# Redesigning a Minibinder Against a PTS Glucose IIA Domain, One Trial at a Time

The target is the IIA component domain protein of the PTS system's glucose subfamily, from Lactobacillales.

Target sequence: MFGFFKKKEAKKEETKTPVTSVSIEGTLFSPANGKVIAIGEVSDPVFGEKMMGDGYAVVPTDGKIYAPVNGKVTSVFPTKHAIGLLMDNGTEVLLHMGLDTVELKGAPFEIAVTEGQVVTPETLVATVDLDALATAGKDNAMVVVITNMDKIASFAVTELGETTASKAIGTFTTKG

Starting binder, 64 residues: QNYAIIDFFYNPTIAERLVENGKNHPRLRKIIIAFLEELKKIDPELFEKYKDVYDYFKKIEEKQ

Folding the sequences together gives this model.
């Protein structure tokens, strides 16, 4: 029995499976009407220095927030300020609504989606009370970052400046 | 300093990504260490879930 288990493990380790690597293209979209800014303009260094991943932010003109991907909702944070998303190609995306907003304990946020829900760039995921954010002294930037950059070969923002919700903003390719 | 990352440790999936990124990012690793020291004061139970991360990163930084 002991030798049988070892032979099975050694056989698997010696077998080189042909790796069919497919580089897949993907698109990220604007979560809001407003202004696209480069991720480096986000004041928090965890976002702005790409420590969490590459991405962009949108400074919104209204509180209607849409999914930045075609994919599904994997998490809604208990404090409602952030949503985790998974694209069909395995890319993980975080939508973080405003900076330093966790301490508001969800008060400005109304979530319109549930975990497991399939979304498109036209799916409303939240409404945000932008006046409440301003009164609390919070930066209202809607941050979009890819959180599993180890799976990404390239990323670029193609649309800076004025934008509308659901417009294509970022492009990427996966590692093959 | 105001860091947006306090909430990341309350979501295990995002926390794992943050920690993984810190392994190869010296400035992020220092931020994580400082934050975990604060977390130990304010939420010791959550800190205990990340104590091995804290000890590992502290060892790396002490060898520098």
């Amino acid at each position: 029995m002991f030798g049988f288990f070892k032979k099975k493990e050694a056989k698997k380790e010696e077998t080189k499976t042909p790796v069919t690597s497919v580089s897949i293209e993907g698109t990220l979209f604007s979560p809001a009407n407003g202004k696209v800014i480069a991720i480096g303009e986000v004041s928090d260094p965890v976002f702005g220095e790409k420590m969490m991943g590459d991405g962009y932010a949108v400074v919104p003109t209204d509180g209607k927030i849409y999914a930045p991907v075609n994919g599904k909702v994997t998490s809604v944070f208990p404090t409602k300020h952030a949503i985790g998303l998974l694209m069909d190609n395995g890319t993980e995306v975080l939508l973080h609504m405003g900076l330093d907003t966790v301490e508001l304990k969800g008060a400005p946020f109304e979530i319109a989606v549930t975990e497991g829900q399939v979304v498109t760039p036209e799916t409303l995921v939240a409404t945000v009370d932008l006046d409440a954010l301003a009164t609390a002294g919070k930066d209202n930037a809607m941050v979009v970052v890819i959180t599993n950059m180890d799976k990404i070969a390239s990323f670029a923002v193609t649309e800076l400046g004025e934008t509308t919700a659901s417009k294509a903003i970022g492009t990427f390719t996966t590692k093959g | 300093q105001n860091y947006a990352i306090i909430d990341f440790f309350y979501n295990p999936t995002i926390a794992e990504r943050l920690v993984e990124n810190g392994k190869n990012h010296p400035r992020l690793r220092k931020i994580i260490i400082a934050f975990l020291e604060e977390l130990k004061k304010i939420d010791p139970e959550l800190f205990e879930k990340y104590k091995d991360v804290y000890d590992y990163f502290k060892k790396i930084e002490e060898k520098q």

Every structure and every outcome below was computed, not measured, so all statements about binding are predictions.

## Trial 1: serine in place of Asn2, lysine in place of Asn21

Together, these substitutions were predicted to leave binding about unchanged, so the parent stayed as it was. Asn2, in the binder's first loop, had only grazed the target's Asp44 and Asp100. Ser2 hydrogen-bonded to Asp44 and packed against Pro45. On helix 2, the side chain of Asn21 had hydrogen-bonded to the backbone of the target's Met51; Lys21 reached the backbones of Met52 and Thr147 instead. Arg17 of the binder lost its salt bridge with the target's Asp150, which may have offset these gains.

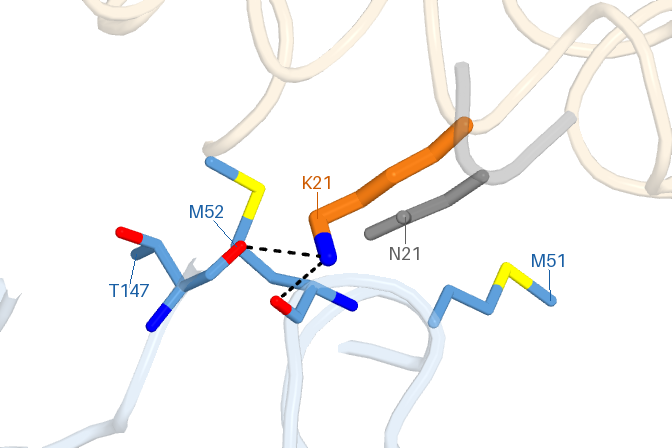
Lysine (orange) in place of the binder's Asn21 (gray), with the target's Met51, Met52 and Thr147 in blue. In every panel, a dashed line is a polar contact in that particular model; the text follows the consensus of the predictions, so the two can differ.

## Trial 2: valine in place of Ala4, isoleucine in place of Leu28

This pair ranked worse than the parent and was dropped. Ala4, at the start of helix 1, made a backbone hydrogen bond to the target's Asp44 and sat against Phe47. Leu28, on helix 3, packed on Met51. The variant's modelled pose was too uncertain to show what replaced those contacts. Valine's extra bulk may have been awkward at position 4, but the two changes were not separated.

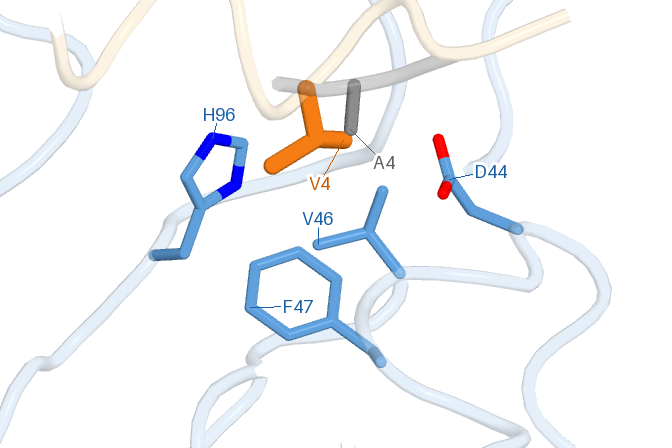
Valine in place of the binder's Ala4, near the target's Asp44, Val46, Phe47 and His96.

## Trial 3: serine in place of Asn2, lysine in place of Tyr3, tyrosine in place of the binder's Phe47

With these three substitutions the design was predicted to improve binding, and all three were carried into a new parent. Ser2 again hydrogen-bonded to the target's Asp44 and packed on Pro45. Tyr3 had packed on Pro45; Lys3 instead made a backbone hydrogen bond to Asp44 and lay against Asp100. A positive side chain plausibly suits this acidic patch. The binder's residue 47, on helix 4, had no steady target contact before or after. Tyr10 also gained contact with the target's Val102. The trial cannot divide the credit.

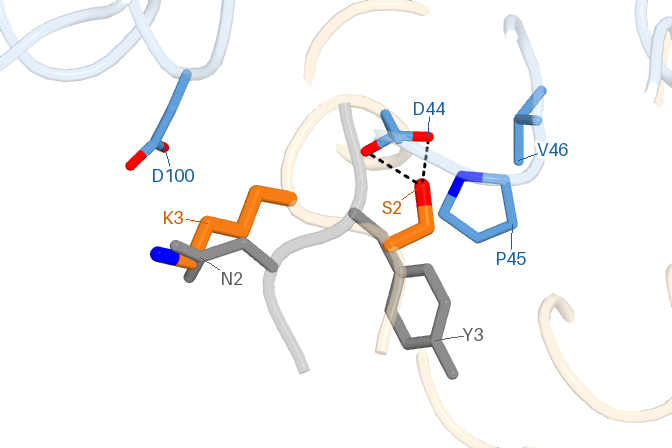
Serine in place of Asn2 and lysine in place of Tyr3, with the old binder laid onto the new pose, near the target's Asp44, Pro45, Val46 and Asp100.

## Trial 4: valine in place of Asn24, lysine in place of Arg27

The double variant was predicted to impair binding badly, and the parent was kept. Asn24, at the end of helix 2, had no steady contact with the target. Arg27, on helix 3, formed a salt bridge with the target's Glu49 and packed on Met51. Lysine keeps the positive charge, so charge alone does not account for the drop. No dependable pose emerged for the variant, and the contacts leave the cause open.

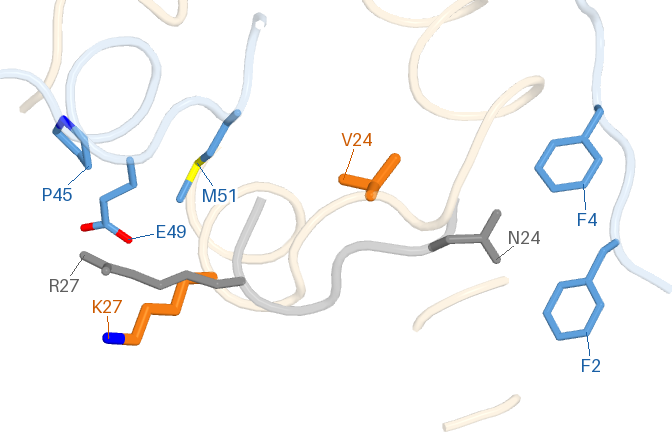
Lysine in place of Arg27 and valine in place of Asn24, with the variant laid onto the earlier design's pose, near the target's Phe2, Phe4, Pro45, Glu49 and Met51.

## Trial 5: alanine in place of Tyr10

Alanine here underperformed the parent in silico, and Tyr10 was retained. This residue, on helix 1, had packed on the target's Thr79 and Val102. Ala10 held no steady contact with either. Lys3 picked up a salt bridge with the target's Glu103, but that did not make up the difference. As the only substitution, it suggests that the aromatic ring's contacts were useful in this parent.

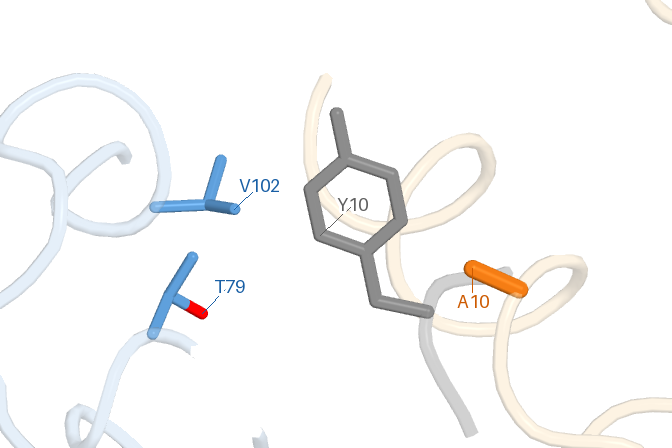
Alanine in place of the binder's Tyr10, near the target's Thr79 and Val102.

## Trial 6: alanine in place of Arg17

This single substitution was predicted to destabilize the complex, so Arg17 stayed. From helix 2, Arg17 formed salt bridges with the target's Glu92 and Asp150 and packed on Thr147 and Asn148. Ala17 only brushed Met52 and Thr147, and Tyr10 lost its contact with Val102. The likely reason is the loss of positive charge opposite two acids.

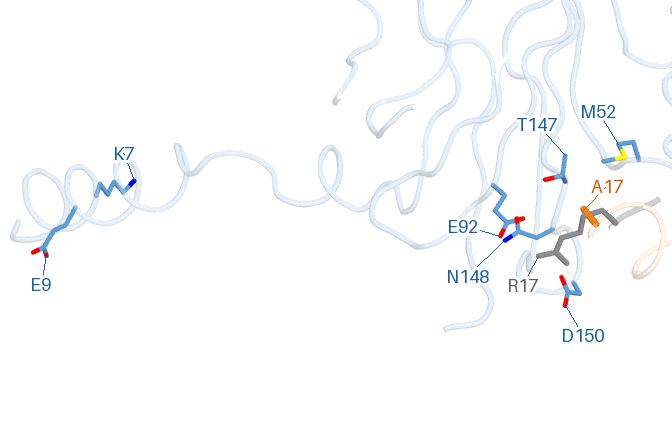
Alanine in place of the binder's Arg17, near the target's Lys7, Glu9, Met52, Glu92, Thr147, Asn148 and Asp150.

## Trial 7: glutamate in place of Lys3, tyrosine in place of Arg17

The parent was left unchanged: this pair ranked far worse. Lys3 had lain against the target's Asp100, with its backbone bonded to Asp44, while Arg17 had paired with Glu92 and Asp150. No trustworthy pose was available for the variant. One inference is that the pair set a negative charge near acids at position 3 and removed a positive one at position 17, though their separate effects are unknown.

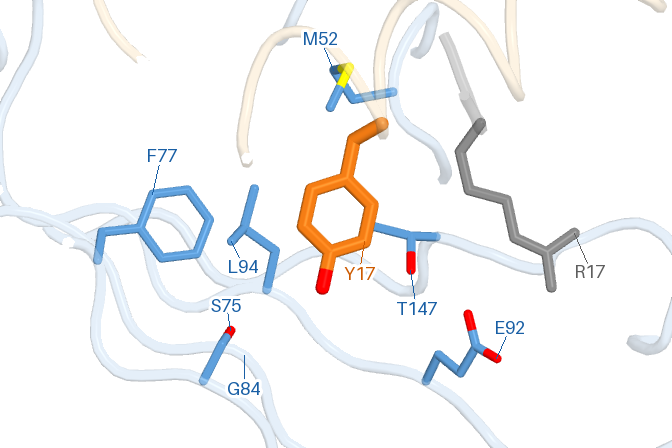
Tyrosine in place of the binder's Arg17, near the target's Met52, Ser75, Phe77, Gly84, Glu92, Leu94 and Thr147.

## Trial 8: aspartate in place of Glu16, phenylalanine in place of Lys23, valine in place of Asn24

As a group, these helix 2 substitutions were predicted to impair binding, and none was adopted. None of the three original residues had a steady contact with the target, and the variant's pose was too unsure to reveal new ones. The contacts therefore do not explain the result, nor can it be assigned to any one change.

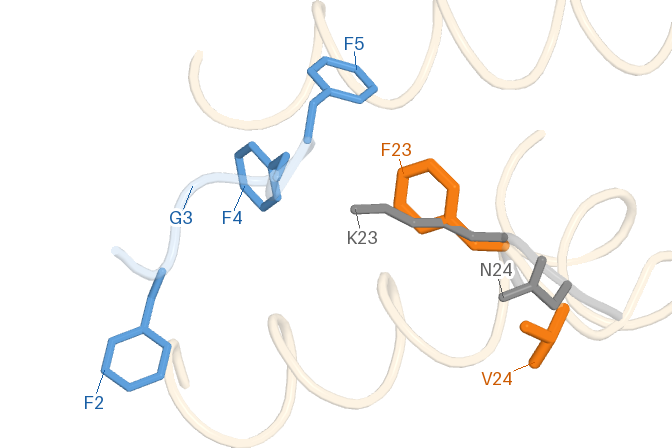
Phenylalanine in place of Lys23 and valine in place of Asn24, near the target's Phe2, Gly3, Phe4 and Phe5.

## Trial 9: serine in place of Arg17

Serine at this position ranked worse than the parent's arginine, which was kept. The salt bridges with the target's Glu92 and Asp150 disappeared, as did the packing on Thr147 and Asn148. Ser17 made only slight contact with Met52, Glu92 and Thr147. Serine is polar but uncharged, so polarity alone was probably not enough beside these acids.

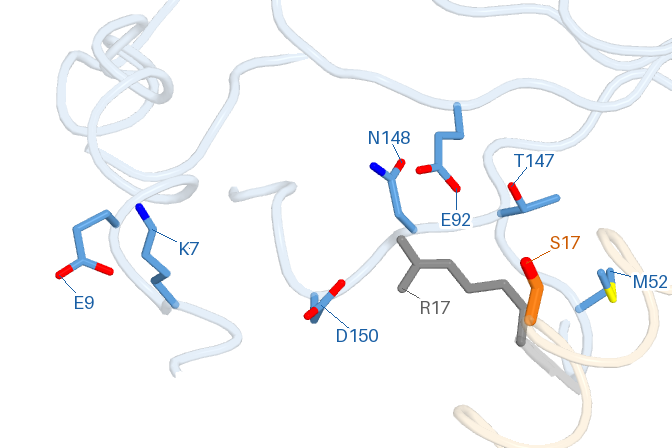
Serine in place of the binder's Arg17, near the target's Lys7, Glu9, Met52, Glu92, Thr147, Asn148 and Asp150.

## Trial 10: lysine in place of Ser2, glycine in place of Asn24

The variant carrying both changes underperformed in silico, leaving the parent in place. Ser2 had hydrogen-bonded to the target's Asp44 and packed on Pro45. Lys2 made only a light contact with Asp100, and the neighboring Lys3 lost its backbone hydrogen bond to Asp44. Position 24 had no steady target contact either way. The lost contacts at Asp44 may have contributed, but glycine's share is unknown.

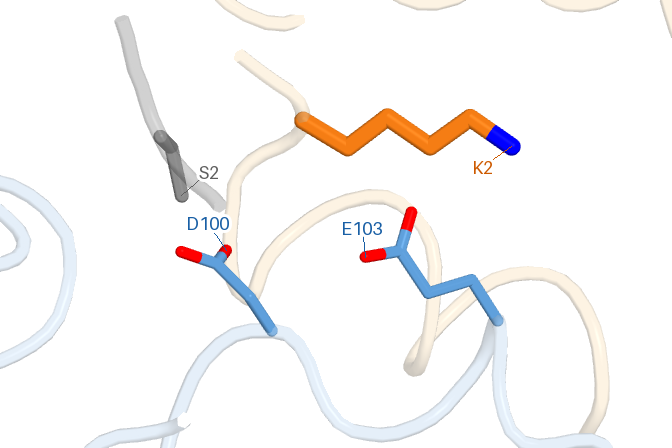
Lysine in place of the binder's Ser2, with the old binder laid onto the new pose, near the target's Asp100 and Glu103.

## Trial 11: arginine in place of Ile6

Arginine at position 6 was predicted to improve binding by a large margin, and it became part of the parent. Ile6, on helix 1, had only skimmed the target's Val102, whereas Arg6 packed on it. Next door, Asp7 gained a backbone hydrogen bond to His81 and a side-chain one to the backbone of Asp100, despite sitting close to that residue's like charge. Arg17 lost its salt bridge with Asp150. Arginine's longer side chain may cover Val102 better, though that alone hardly explains so large a gain.

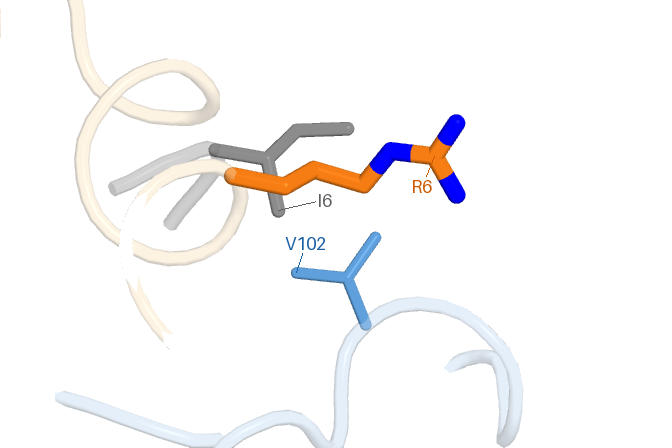
Arginine in place of the binder's Ile6, near the target's Val102.

## Trial 12: leucine in place of Tyr10, asparagine in place of Leu18, leucine in place of Arg27

This triple substitution was predicted to destabilize the complex severely, and the parent stood. Tyr10 had packed on the target's Val102, Leu18 on Met52, and Arg27 on Met51 while pairing with Glu49. The variant's pose could not be relied on. Losing a greasy side chain beside Met52 and a positive one beside Glu49 are both plausible causes, but the trial does not separate them.

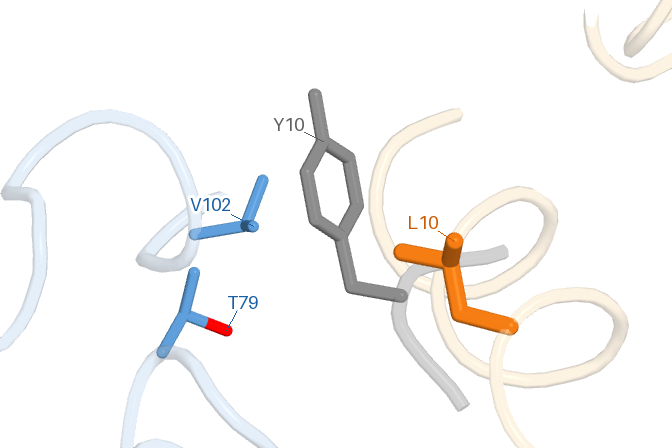
Leucine in place of the binder's Tyr10, near the target's Thr79 and Val102.

## Trial 13: aspartate in place of Phe8, lysine in place of Leu28

Both substitutions put charge where the parent had a hydrophobic side chain, and the pair ranked far worse. The parent was retained. Phe8, on helix 1, had packed on the target's Val46, Phe47, Met52 and Leu94, and Leu28 on Met51. No firm pose was found for the variant. Charge is probably costly against such greasy surfaces, though either change could have dominated.

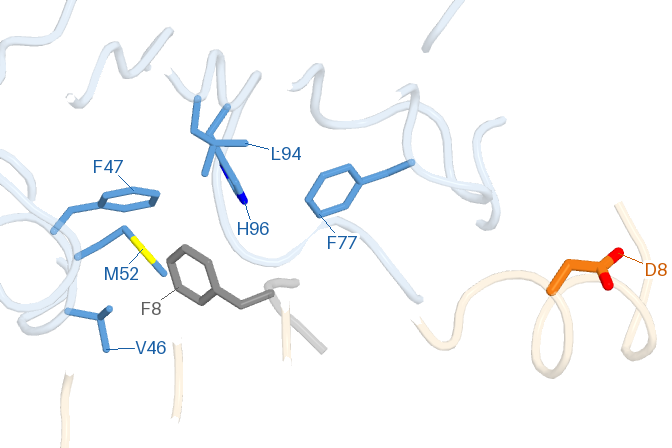
Aspartate in place of the binder's Phe8, with the variant laid onto the earlier design's pose, near the target's Val46, Phe47, Met52, Phe77, Leu94 and His96.

## Trial 14: leucine in place of Phe8, alanine in place of Glu16

The pair outperformed the parent in silico, and both changes were carried forward. Leu8 kept the contacts with the target's Phe47 and Met52 but gave up those with Val46 and Leu94. Ile31, on helix 3, gained contact with Pro45 and Val46, while Asp7 lost a hydrogen bond to His96. Position 16 touched nothing steadily before or after. Leucine stays hydrophobic but is smaller, which may have helped the helices settle; alanine's part is unresolved.

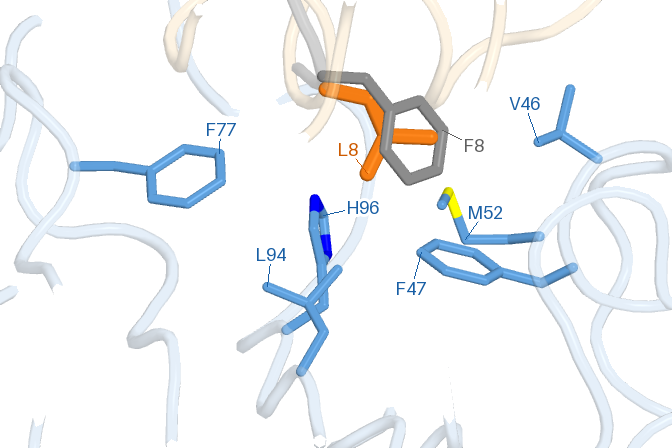
Leucine in place of the binder's Phe8, near the target's Val46, Phe47, Met52, Phe77, Leu94 and His96.

## Trial 15: serine in place of Asp7

Serine was predicted to impair binding, so Asp7 remained. The aspartate's side chain had hydrogen-bonded to the backbones of the target's Asp100, Thr101 and Val102, and its own backbone to His81. Ser7 bonded to His81 and His96 but lost the links to that backbone stretch. Some hydrophobic contacts made by Leu8, Ile14 and Ile31 went too. The shorter, uncharged side chain was probably a poorer partner for this loop.

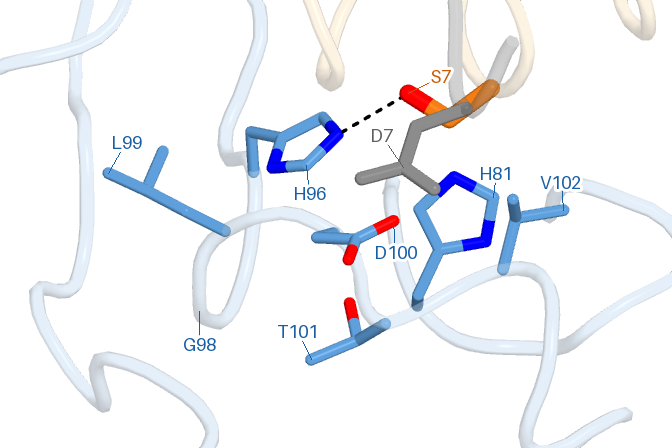
Serine in place of the binder's Asp7, near the target's His81, His96, Gly98, Leu99, Asp100, Thr101 and Val102.

## Trial 16: isoleucine in place of Asp7, tyrosine in place of Asn21

Ranked far worse than the parent, this double variant was set aside. Ile7 packed on the target's Phe77, His81 and Val102, but all of Asp7's hydrogen bonds were gone. Tyr21 packed on Met52 and hydrogen-bonded to the backbone of Thr147. An isoleucine side chain cannot hydrogen-bond, a likely part of the loss, although tyrosine's effect was not isolated.

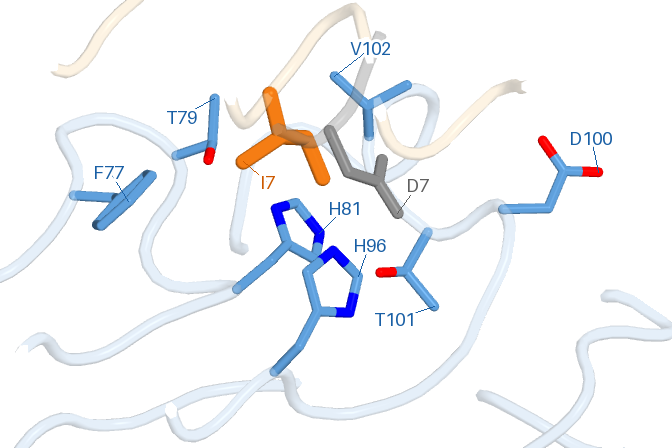
Isoleucine in place of the binder's Asp7, near the target's Phe77, Thr79, His81, His96, Asp100, Thr101 and Val102.

## Trial 17: alanine in place of Tyr10, lysine in place of Asn21

In this parent, the two substitutions were predicted to improve binding, and both were accepted. Ala10 made only slight contact with the target's Phe77, Pro78, His81 and Val102, and Lys21 only grazed Met51. Arg17 gained a hydrogen bond to Thr147 but lost its packing on Met52 and Asn148. These contacts do not explain the gain. Alanine alone had ranked worse in Trial 5, before Arg6, Leu8 and Ala16 were present, so either the changed surroundings or Lys21 may matter.

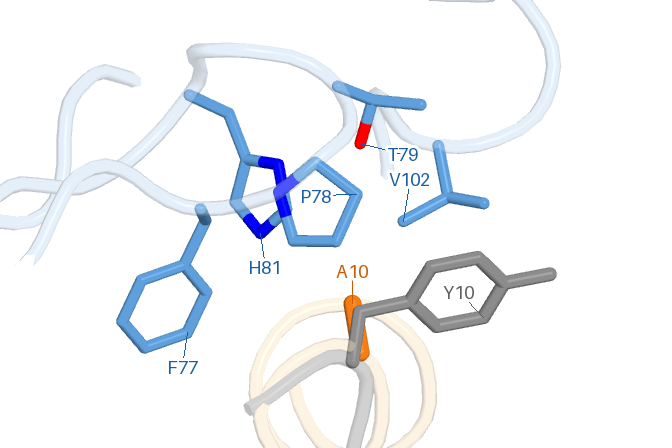
Alanine in place of the binder's Tyr10, near the target's Phe77, Pro78, Thr79, His81 and Val102.

## The final design

The product of Trial 17 was the best overall, and it ranked far better than the starting design. It carries Ser2, Lys3, Arg6, Leu8, Ala10, Ala16, Lys21 and Tyr47.

Final binder: QSKAIRDLFANPTIAARLVEKGKNHPRLRKIIIAFLEELKKIDPELYEKYKDVYDYFKKIEEKQ

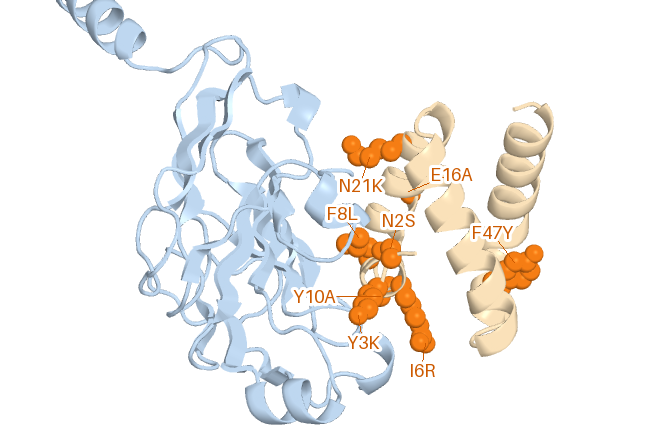
The whole final complex, with the target in pale blue, the binder in pale orange, and the side chains that differ from the start as orange spheres.

## What this target wants from a binder

The predictions favor a positive side chain at position 17, facing the target's Glu92: alanine and serine each ranked worse alone, and tyrosine did so in a pair. Arg27, opposite Glu49, also looks worth keeping, since both variants that changed it fell far, though always with other changes.

At position 7, aspartate is favored for its hydrogen bonds to the backbone of residues 100 to 102. Serine was worse, and isoleucine, tested with a second change, far worse. Arginine at position 6, beside Val102, has the clearest support of any gain because it was tested alone.

Near Asp44 and Asp100, small, polar Ser2 and positive Lys3 appear in the winning combination, but their separate shares are unknown. Lysine at position 2 and glutamate at position 3 both appeared in variants that ranked worse.

Against Val46, Phe47, Met51 and Met52, the modelled interface uses hydrophobic side chains at positions 8, 18, 28 and 31. Leucine is favored at position 8, and charge there is best avoided. Leu28 is prudent to keep, as both variants that replaced it lost ground.

Position 10 depends on context, so it deserves retesting whenever its neighbors change. Positions without target contact are not automatically free: every variant that changed Asn24 ranked worse, though never with that change alone.